The target was an antitoxin SocA-like Panacea domain-containing protein from Fusobacterium: MERILDIAKYLTKKYKDEKKEEIDELKLHKILYFSQKEYIMLINDFLFEEDFEGWYLGSINKLVRKEYKSIKMGKEDISLKDIEKKIIDRVFDRYKDMDSYKLSDLSHKEYSWIKSRIGLKRGEKGNQKLLKEDIKIDAERYKKQLIADKKEELLEI

The starting binder was a nanobody (VHH): EVQLLESGGGEVQPGGSLRLSCAASGFTISNRAVSWYRQAPGKQREWVSVIAFLDITFYAESVKGRFTISRDNAKNTLYLQMSSLRAEDTAVYYCAKSRRRGTKPGELYWGQGTLVTVKP

Predicted complex (target, then binder):
Amino acid sequence: MERILDIAKYLTKKYKDEKKEEIDELKLHKILYFSQKEYIMLINDFLFEEDFEGWYLGSINKLVRKEYKSIKMGKEDISLKDIEKKIIDRVFDRYKDMDSYKLSDLSHKEYSWIKSRIGLKRGEKGNQKLLKEDIKIDAERYKKQLIADKKEELLEI
Amino acid sequence: EVQLLESGGGEVQPGGSLRLSCAASGFTISNRAVSWYRQAPGKQREWVSVIAFLDITFYAESVKGRFTISRDNAKNTLYLQMSSLRAEDTAVYYCAKSRRRGTKPGELYWGQGTLVTVKP
């Protein structure tokens, strides 16, 4: 199942249409990761089954990396299920204008990525997977942070 | 045991309104993702709306602006307020919730459905 490629193609076309630029690969991989986390947080299910690996600049999917040139040059319209599109668009809008290296820095705070780096030397490429259960932990931590932020917001009066 | 029981369906004229209810048991509806789906005769079941964590809502484009999803935490009940109904809204409406399972993608728990008929 190559579900992650369909989503990558959707994001690439959306970015080109909105920004009139090609999405850089670092940003693409990060928006894919954050889309998976958001879907888990909101829906309690996985957006896609494909796994990420913990590389030194953050989470990477090997298939998307392999096909990146093809994805960028493609002009096909990708149809996503309505609920998937709504949640992917939410994540895209949040990060589309953020510097790609800042997105990488954000991804370094993810428990799933940190755990995948255990036993690696500084700067080592890495090839260990981000476990789906660890991404679920990241989604739960994010959920708890949003609750805390809302509670703090209410107390500021 | 998770159970979802839909009600409130019926016949309505075009442009009319209905409110669907889904009584939930076996879990607490608050701060969980709970959804409405629908299935027209001879078609695949399609997503209509979801109310998720912190009451963040999403709607299928075909119903946006006409349908409103909500919940009553005290009654453990999900609602779908439908307005400006059209013939293409005729379907059996289901409420749904993701299953909780370890690392595997979950199936949905479904209700039995409630029929909404918009007269031609």

The site was mostly helical. Target Leu42 and Ile43 offered hydrophobic surface, as did Ile83 and Ile87 on a second helix, beside Lys86 and Arg90, and Leu146 and Ile147 on another. A more polar target loop carried Asn44, Asp45, Phe46 and Glu49. Numbering runs sequentially along each chain, without an antibody scheme. All structures and binding outcomes here were computed rather than measured, and reflect how a structure prediction judged each variant's interface.

The first trial combined Ala33Met in CDR1 with Ala52Ile in CDR2, replacing alanines that rested on target Ile43 and Leu42, respectively. The variant came out far behind in the prediction and could not be placed reliably on the target. One or both positions probably lacked room for a larger side chain.

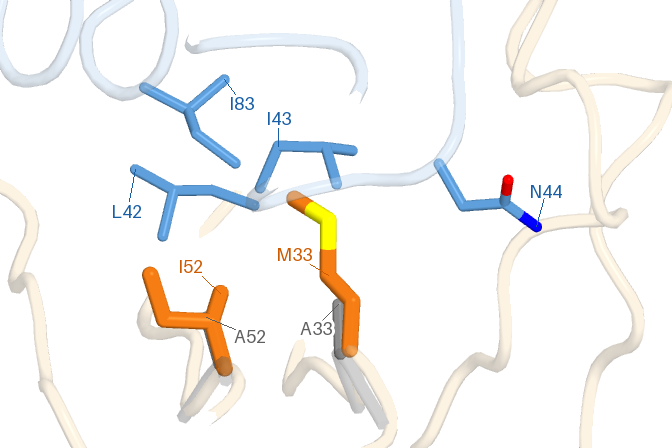
Ala33Met and Ala52Ile are laid onto the earlier pose by target Leu42, Ile43 and Ile83, with old side chains gray, new ones orange and target residues blue. Each close-up shows one of several predicted models, with close polar atoms joined by dashes; a bond that most other predictions lack is treated as absent in the text.

The starting design therefore remained the parent, the best design so far, and next received Arg99Ile in CDR3. The arginine had only grazed target Asn44. The prediction put the two about level, and the parent was kept. Isoleucine found no steady partner, and binder Pro105 lost its contact with target Phe46. The arginine apparently contributed little.

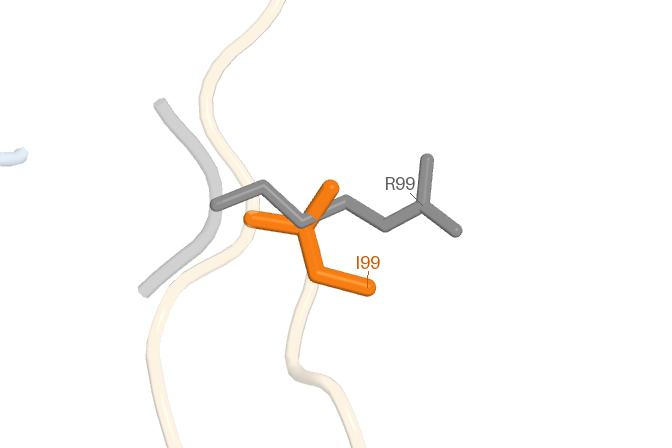
Arg99Ile is shown with no target residue near enough to draw.

Leu54Phe in CDR2 was then paired with Gly106Phe in CDR3. The leucine had brushed target Leu146, while the glycine backbone hydrogen-bonded to target Asp45. This pair fell far behind in the prediction, with no dependable pose. Either ring might have been too bulky, and replacing glycine could also have strained the loop.

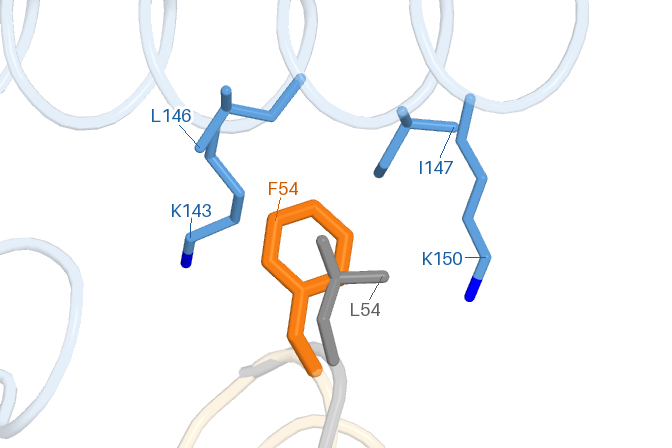
Leu54Phe is shown with target Lys143, Leu146, Ile147 and Lys150.

The fourth trial changed two CDR2 neighbours, Phe58Gln and Tyr59Trp. The phenylalanine had lain against target Leu42, Lys86, Ile87 and Arg90, whereas the tyrosine scarcely reached Lys86. The variant came out far behind in the prediction, and its placement was uncertain. Losing a ring that covered both hydrophobic residues and the aliphatic stems of basic ones was a plausible cause, although the tryptophan could have contributed.

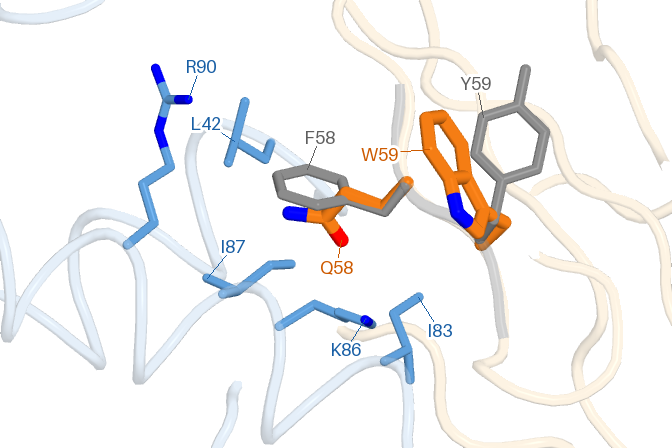
Phe58Gln and Tyr59Trp are laid onto the earlier pose beside target Leu42, Ile83, Lys86, Ile87 and Arg90.

Next came Ile56Leu in CDR2 with Lys104Asn in CDR3. The isoleucine had leaned on target Leu42, and the lysine had made glancing contact with target Phe46. In the prediction, the pair trailed the parent by a wide margin. No trustworthy pose emerged, so the contacts could not explain why such modest changes cost so much.

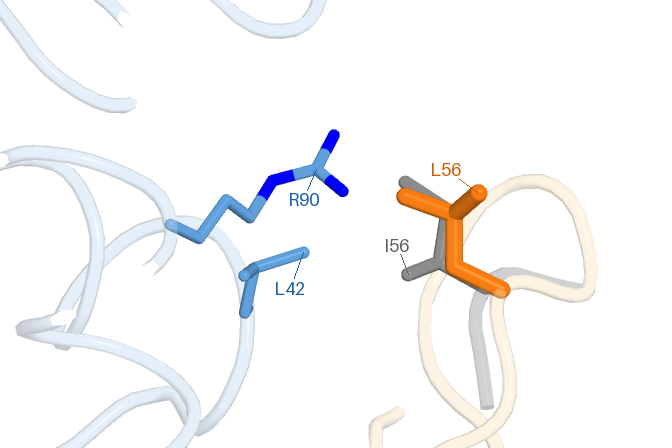
Ile56Leu is laid onto the earlier pose near target Leu42 and Arg90.

Ser98Arg replaced a CDR3 serine that hydrogen-bonded to the backbone of target Ile43. It came out far behind in the prediction, without a convincing bound arrangement. A position so close to the target's main chain probably could not accommodate a long, charged side chain.

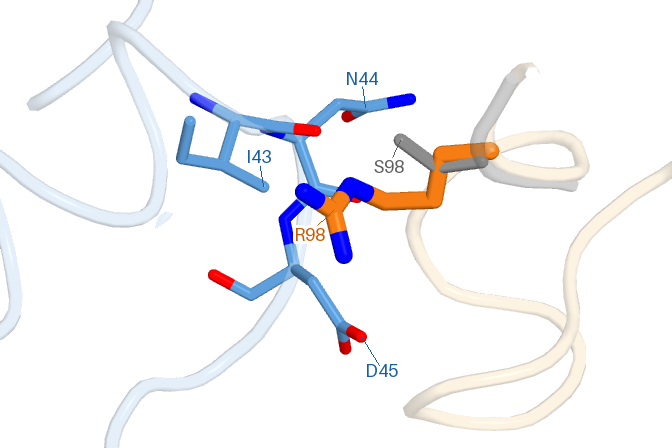
Ser98Arg is laid onto the earlier pose beside target Ile43, Asn44 and Asp45.

Arg101Leu changed a CDR3 arginine that had no consistent partner on the target. The variant came out ahead in the prediction and became the parent. Leucine settled against target Asn44, Asp45, Phe46 and Lys136, while binder Leu54 gained packing against target Leu146. A compact hydrophobic side chain likely suited the phenylalanine ring and lysine stem, and it also removed a positive charge from near that lysine.

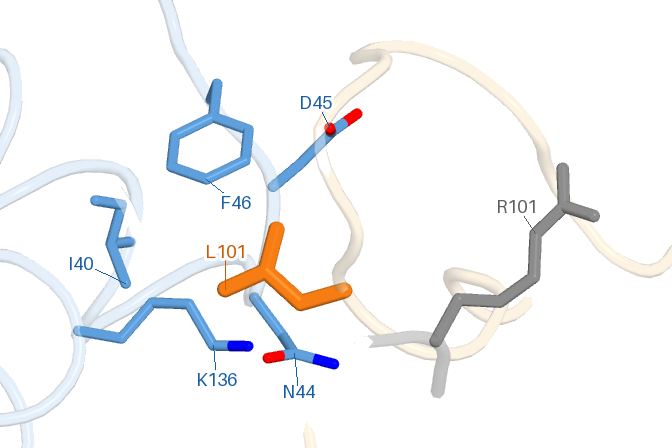
Arg101Leu is shown among target Ile40, Asn44, Asp45, Phe46 and Lys136.

On this parent, Ser98Pro removed the hydroxyl that bonded to the backbone of target Ile43. The prediction placed it ahead, and it was carried forward. Proline touched target Ile43 and Asn44 only lightly, and binder Val50 lost its contact with Ile43, so the contacts did not explain the gain. Proline may have stiffened CDR3 in a useful shape while fitting where arginine had not.

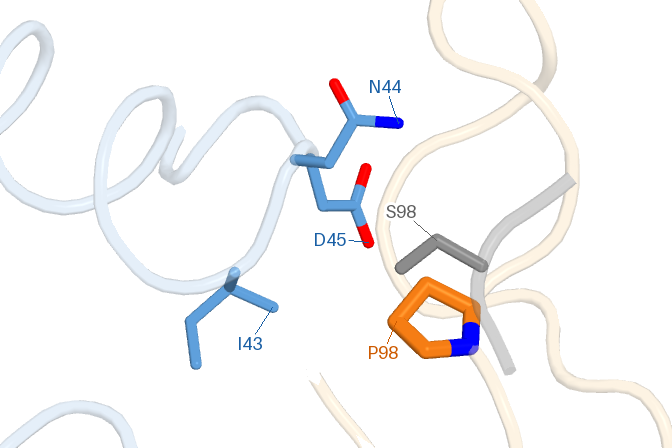
Ser98Pro is shown with target Ile43, Asn44 and Asp45.

Gly106Asn added a side chain to the CDR3 residue whose backbone bonded to target Asp45. It finished far behind the parent in the prediction. The hydrogen bond survived, which suggested that the cost lay elsewhere, perhaps in crowding or in a backbone conformation that favored glycine.

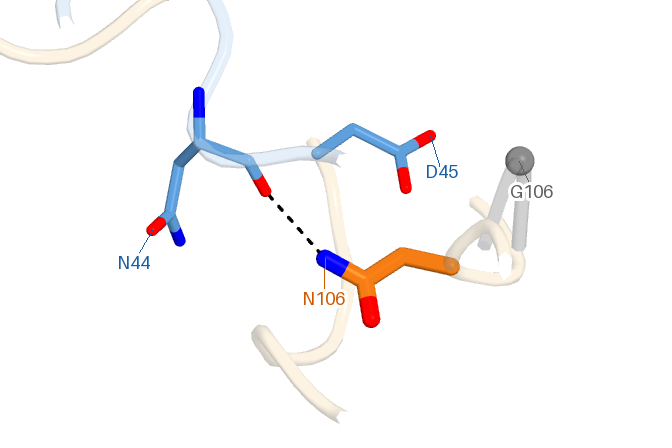
Gly106Asn is shown by target Asn44 and Asp45, with the old binder laid onto the new pose.

Phe53Tyr added a hydroxyl to a CDR2 ring that, in the current parent, sat among target Met41, Leu42, Lys143 and Ile147. The change came out behind in the prediction. Tyrosine kept the first three neighbours and made a main-chain hydrogen bond with Leu42, but lost Ile147. Its polar tip may have been poorly suited to this largely hydrophobic patch.

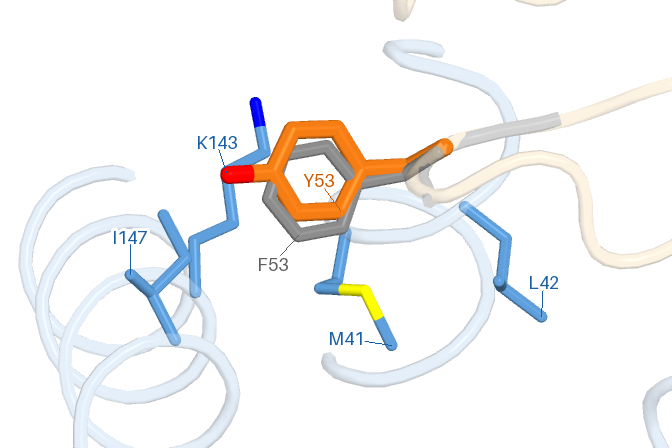
Phe53Tyr is shown among target Met41, Leu42, Lys143 and Ile147.

Ser35Pro altered a CDR1 residue that just reached target Ile83. The prediction left it far behind. Proline made no lasting contact, and the interface rearranged: binder Trp47 and Ile56 lost target Lys86 and Arg90, respectively, while binder Leu54 and Phe58 picked up target Ile147 and Ile83. This position normally lies in a beta strand, so proline may have disturbed the scaffold beneath the binding face.

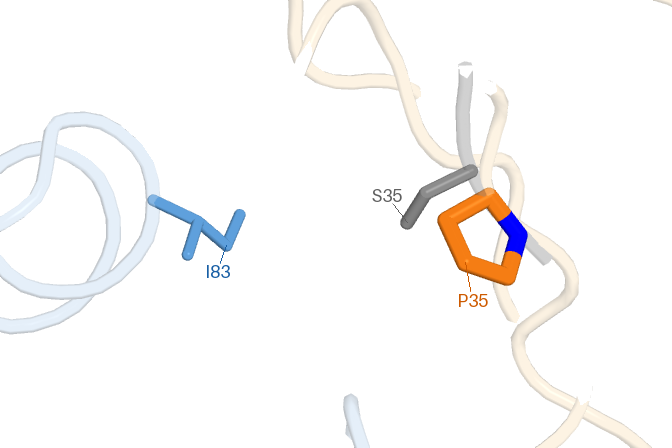
Ser35Pro is shown beside target Ile83.

The twelfth trial joined Leu54Phe to Pro105Gly. The leucine had rested on target Leu146, and the CDR3 proline on target Phe46 and Glu49. Together they came out far behind in the prediction. Phenylalanine only skimmed Leu146, and glycine traded the proline's packing for a backbone hydrogen bond to Glu49. Among other shifts, binder Trp47 lost target Lys86 and binder Ile56 lost target Leu42. A poorly fitting ring, a looser CDR3 or both could have been responsible.

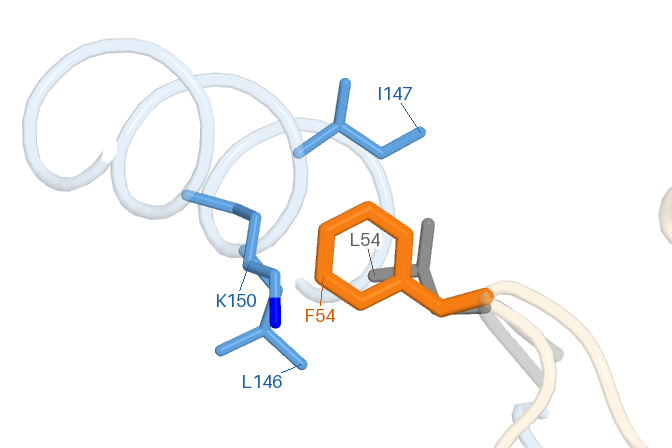
Leu54Phe is shown near target Leu146, Ile147 and Lys150.

Ile56Tyr was tried with Pro105Met, replacing an isoleucine that now touched target Leu42 and Arg90 and the proline against target Phe46 and Glu49. This variant fell behind in the prediction. Both new residues kept those partners, methionine also reached target Phe48, and binder Val50 regained target Ile43. The contacts thus offered no clear reason for the loss, and neither change could be singled out.

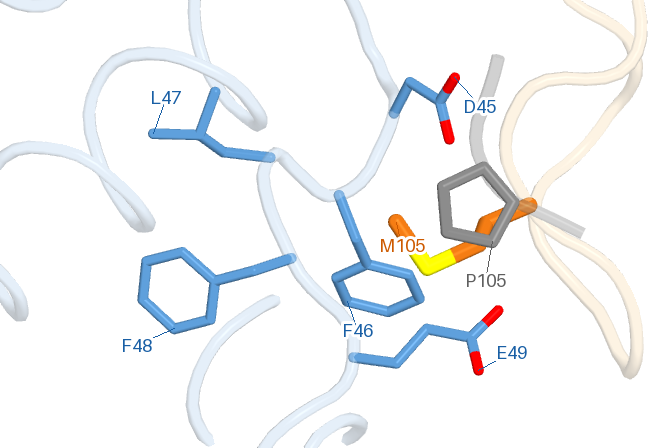
Pro105Met is shown with target Asp45, Phe46, Leu47, Phe48 and Glu49.

Phe53Tyr and Ile56Tyr were then combined in CDR2. The phenylalanine had contacted target Met41, Leu42, Lys143 and Ile147, and the isoleucine Leu42 and Arg90. The pair landed far behind in the prediction, and the pose shifted. Binder Tyr56 kept the old partners, but Tyr53 no longer packed against Leu42 or Ile147, despite a main-chain bond to Leu42. Since Phe53Tyr alone had cost less, the second tyrosine probably added to the penalty, perhaps by crowding the loop.

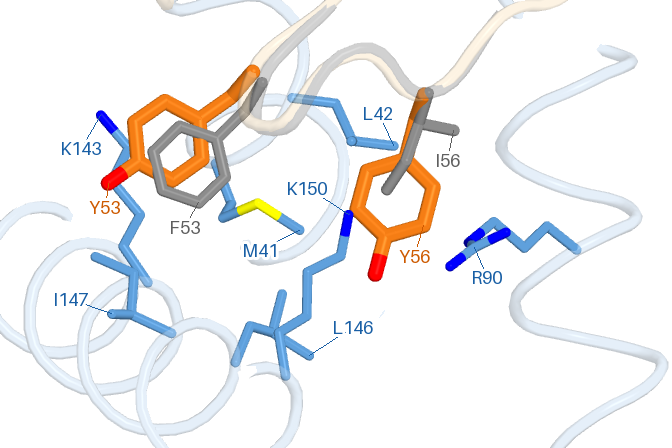
Phe53Tyr and Ile56Tyr are shown with target residues including Met41, Leu42, Arg90, Lys143 and Ile147.

Arg99Lys and Arg100Gly changed adjacent CDR3 arginines, the first in faint contact with target Asn44 and the second without a steady partner. The variant came out ahead in the prediction, and both changes passed into the parent. Lysine held no stable contact, and glycine only brushed target Asn44 and Asp45. Nearby, however, binder Pro98 now sat against target Ile43 and binder Leu101 reached target Ile40. Binder Lys64 was also no longer close to the like charge of target Lys86. Less bulk or less positive charge may have let the loop seat better, though the two changes were not tested separately.

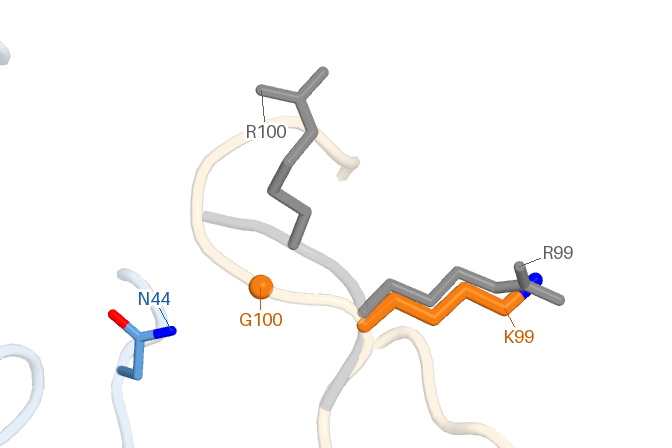
Arg99Lys and Arg100Gly are shown near target Asn44.

Pro105Ser put a small polar residue in place of the proline lying against target Phe46 and Glu49. It came out about even in the prediction and was not adopted. Serine retained Phe46 and hydrogen-bonded to Glu49 through both backbone and side chain. Elsewhere, binder Phe53 gained packing against target Leu42, while binder Lys64 again approached target Lys86. The gains and losses may simply have cancelled.

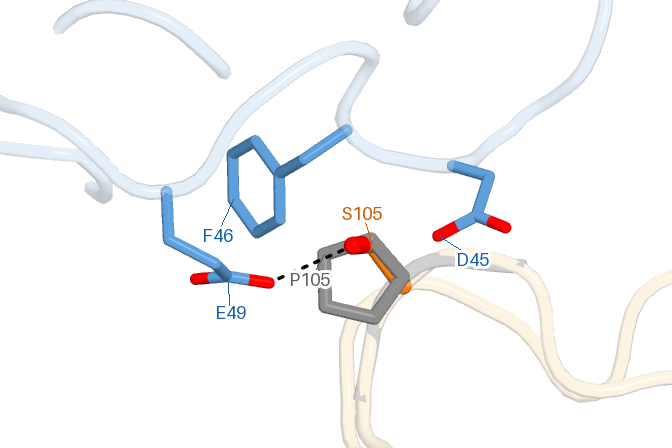
Pro105Ser is shown beside target Asp45, Phe46 and Glu49.

Gly106Ile placed a branched side chain where the glycine backbone bonded to target Asp45. The prediction put it far behind the parent. Isoleucine pressed against Asp45 without that bond, binder Phe53 lost a main-chain bond with target Leu42, and binder Leu101 lost target Ile40. With asparagine also faring badly, the position seemed to need glycine's small size or backbone freedom.

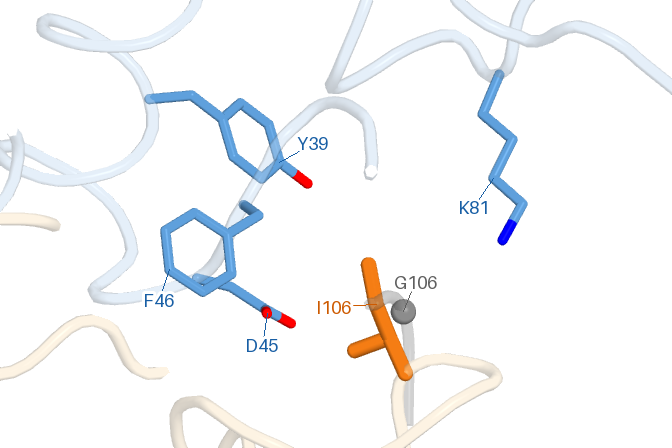
Gly106Ile is shown among target Tyr39, Asp45, Phe46 and Lys81.

Ile56Arg was combined with Pro105Ser, replacing the isoleucine against target Leu42 and Arg90 and the proline against target Phe46 and Glu49. The variant came out far behind in the prediction and had no reliable pose. Because Pro105Ser alone had made little difference on this parent, the arginine was the likelier cause, plausibly by bringing positive charge up to Arg90 at the expense of hydrophobic contact.

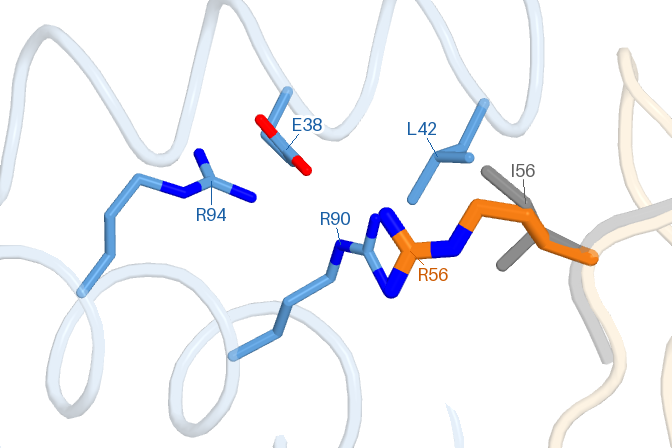
Ile56Arg is laid onto the earlier pose near target Glu38, Leu42, Arg90 and Arg94.

The best design was that of the fifteenth trial, carrying Ser98Pro, Arg99Lys, Arg100Gly and Arg101Leu. It came out far ahead of the start in the prediction, with a confidently modelled interface: EVQLLESGGGEVQPGGSLRLSCAASGFTISNRAVSWYRQAPGKQREWVSVIAFLDITFYAESVKGRFTISRDNAKNTLYLQMSSLRAEDTAVYYCAKPKGLGTKPGELYWGQGTLVTVKP

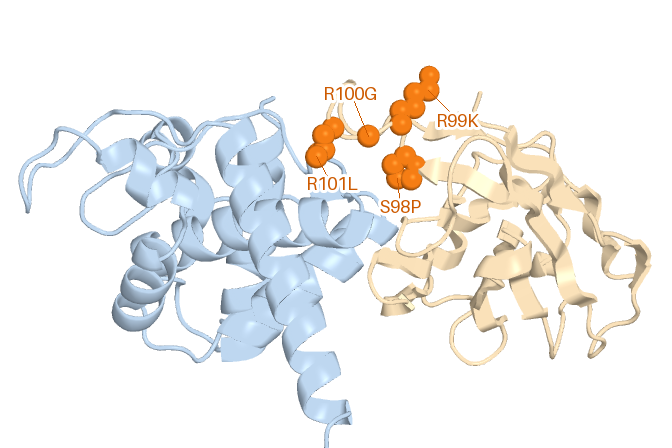
The whole final complex is shown with the target pale blue, the binder pale orange and the side chains that differ from the start as orange spheres.

Against this target, the predictions favored a closely fitted hydrophobic face over the helices. Binder Ala33 and Ala52 sat on target Ile43 and Leu42, while binder Phe53 and Leu54 together covered target Met41, Lys143, Leu146 and Ile147. Binder Ile56 and Phe58 spanned target Leu42 and Arg90, and binder Trp47 and Val50 met target Ile83. The framework's Glu61 added a salt bridge to target Lys86. Phenylalanine was preferred to tyrosine at binder position 53. The case for the other residues was less direct, since they were changed only in pairs or not at all.

Along the target loop, the predictions favored a CDR3 with compact proline at 98, hydrophobic leucine at 101 and glycine at 106, together with the lysine and glycine pair at 99 and 100. Position 105 accepted either proline or serine. They disfavored arginine at 98 and probably at 56, proline at 35, the side chains tried at 106, and enlarging both alanines together. Extra contacts alone did not ensure better predicted binding, which appeared to depend as much on each residue suiting the available space and the shape of the backbone.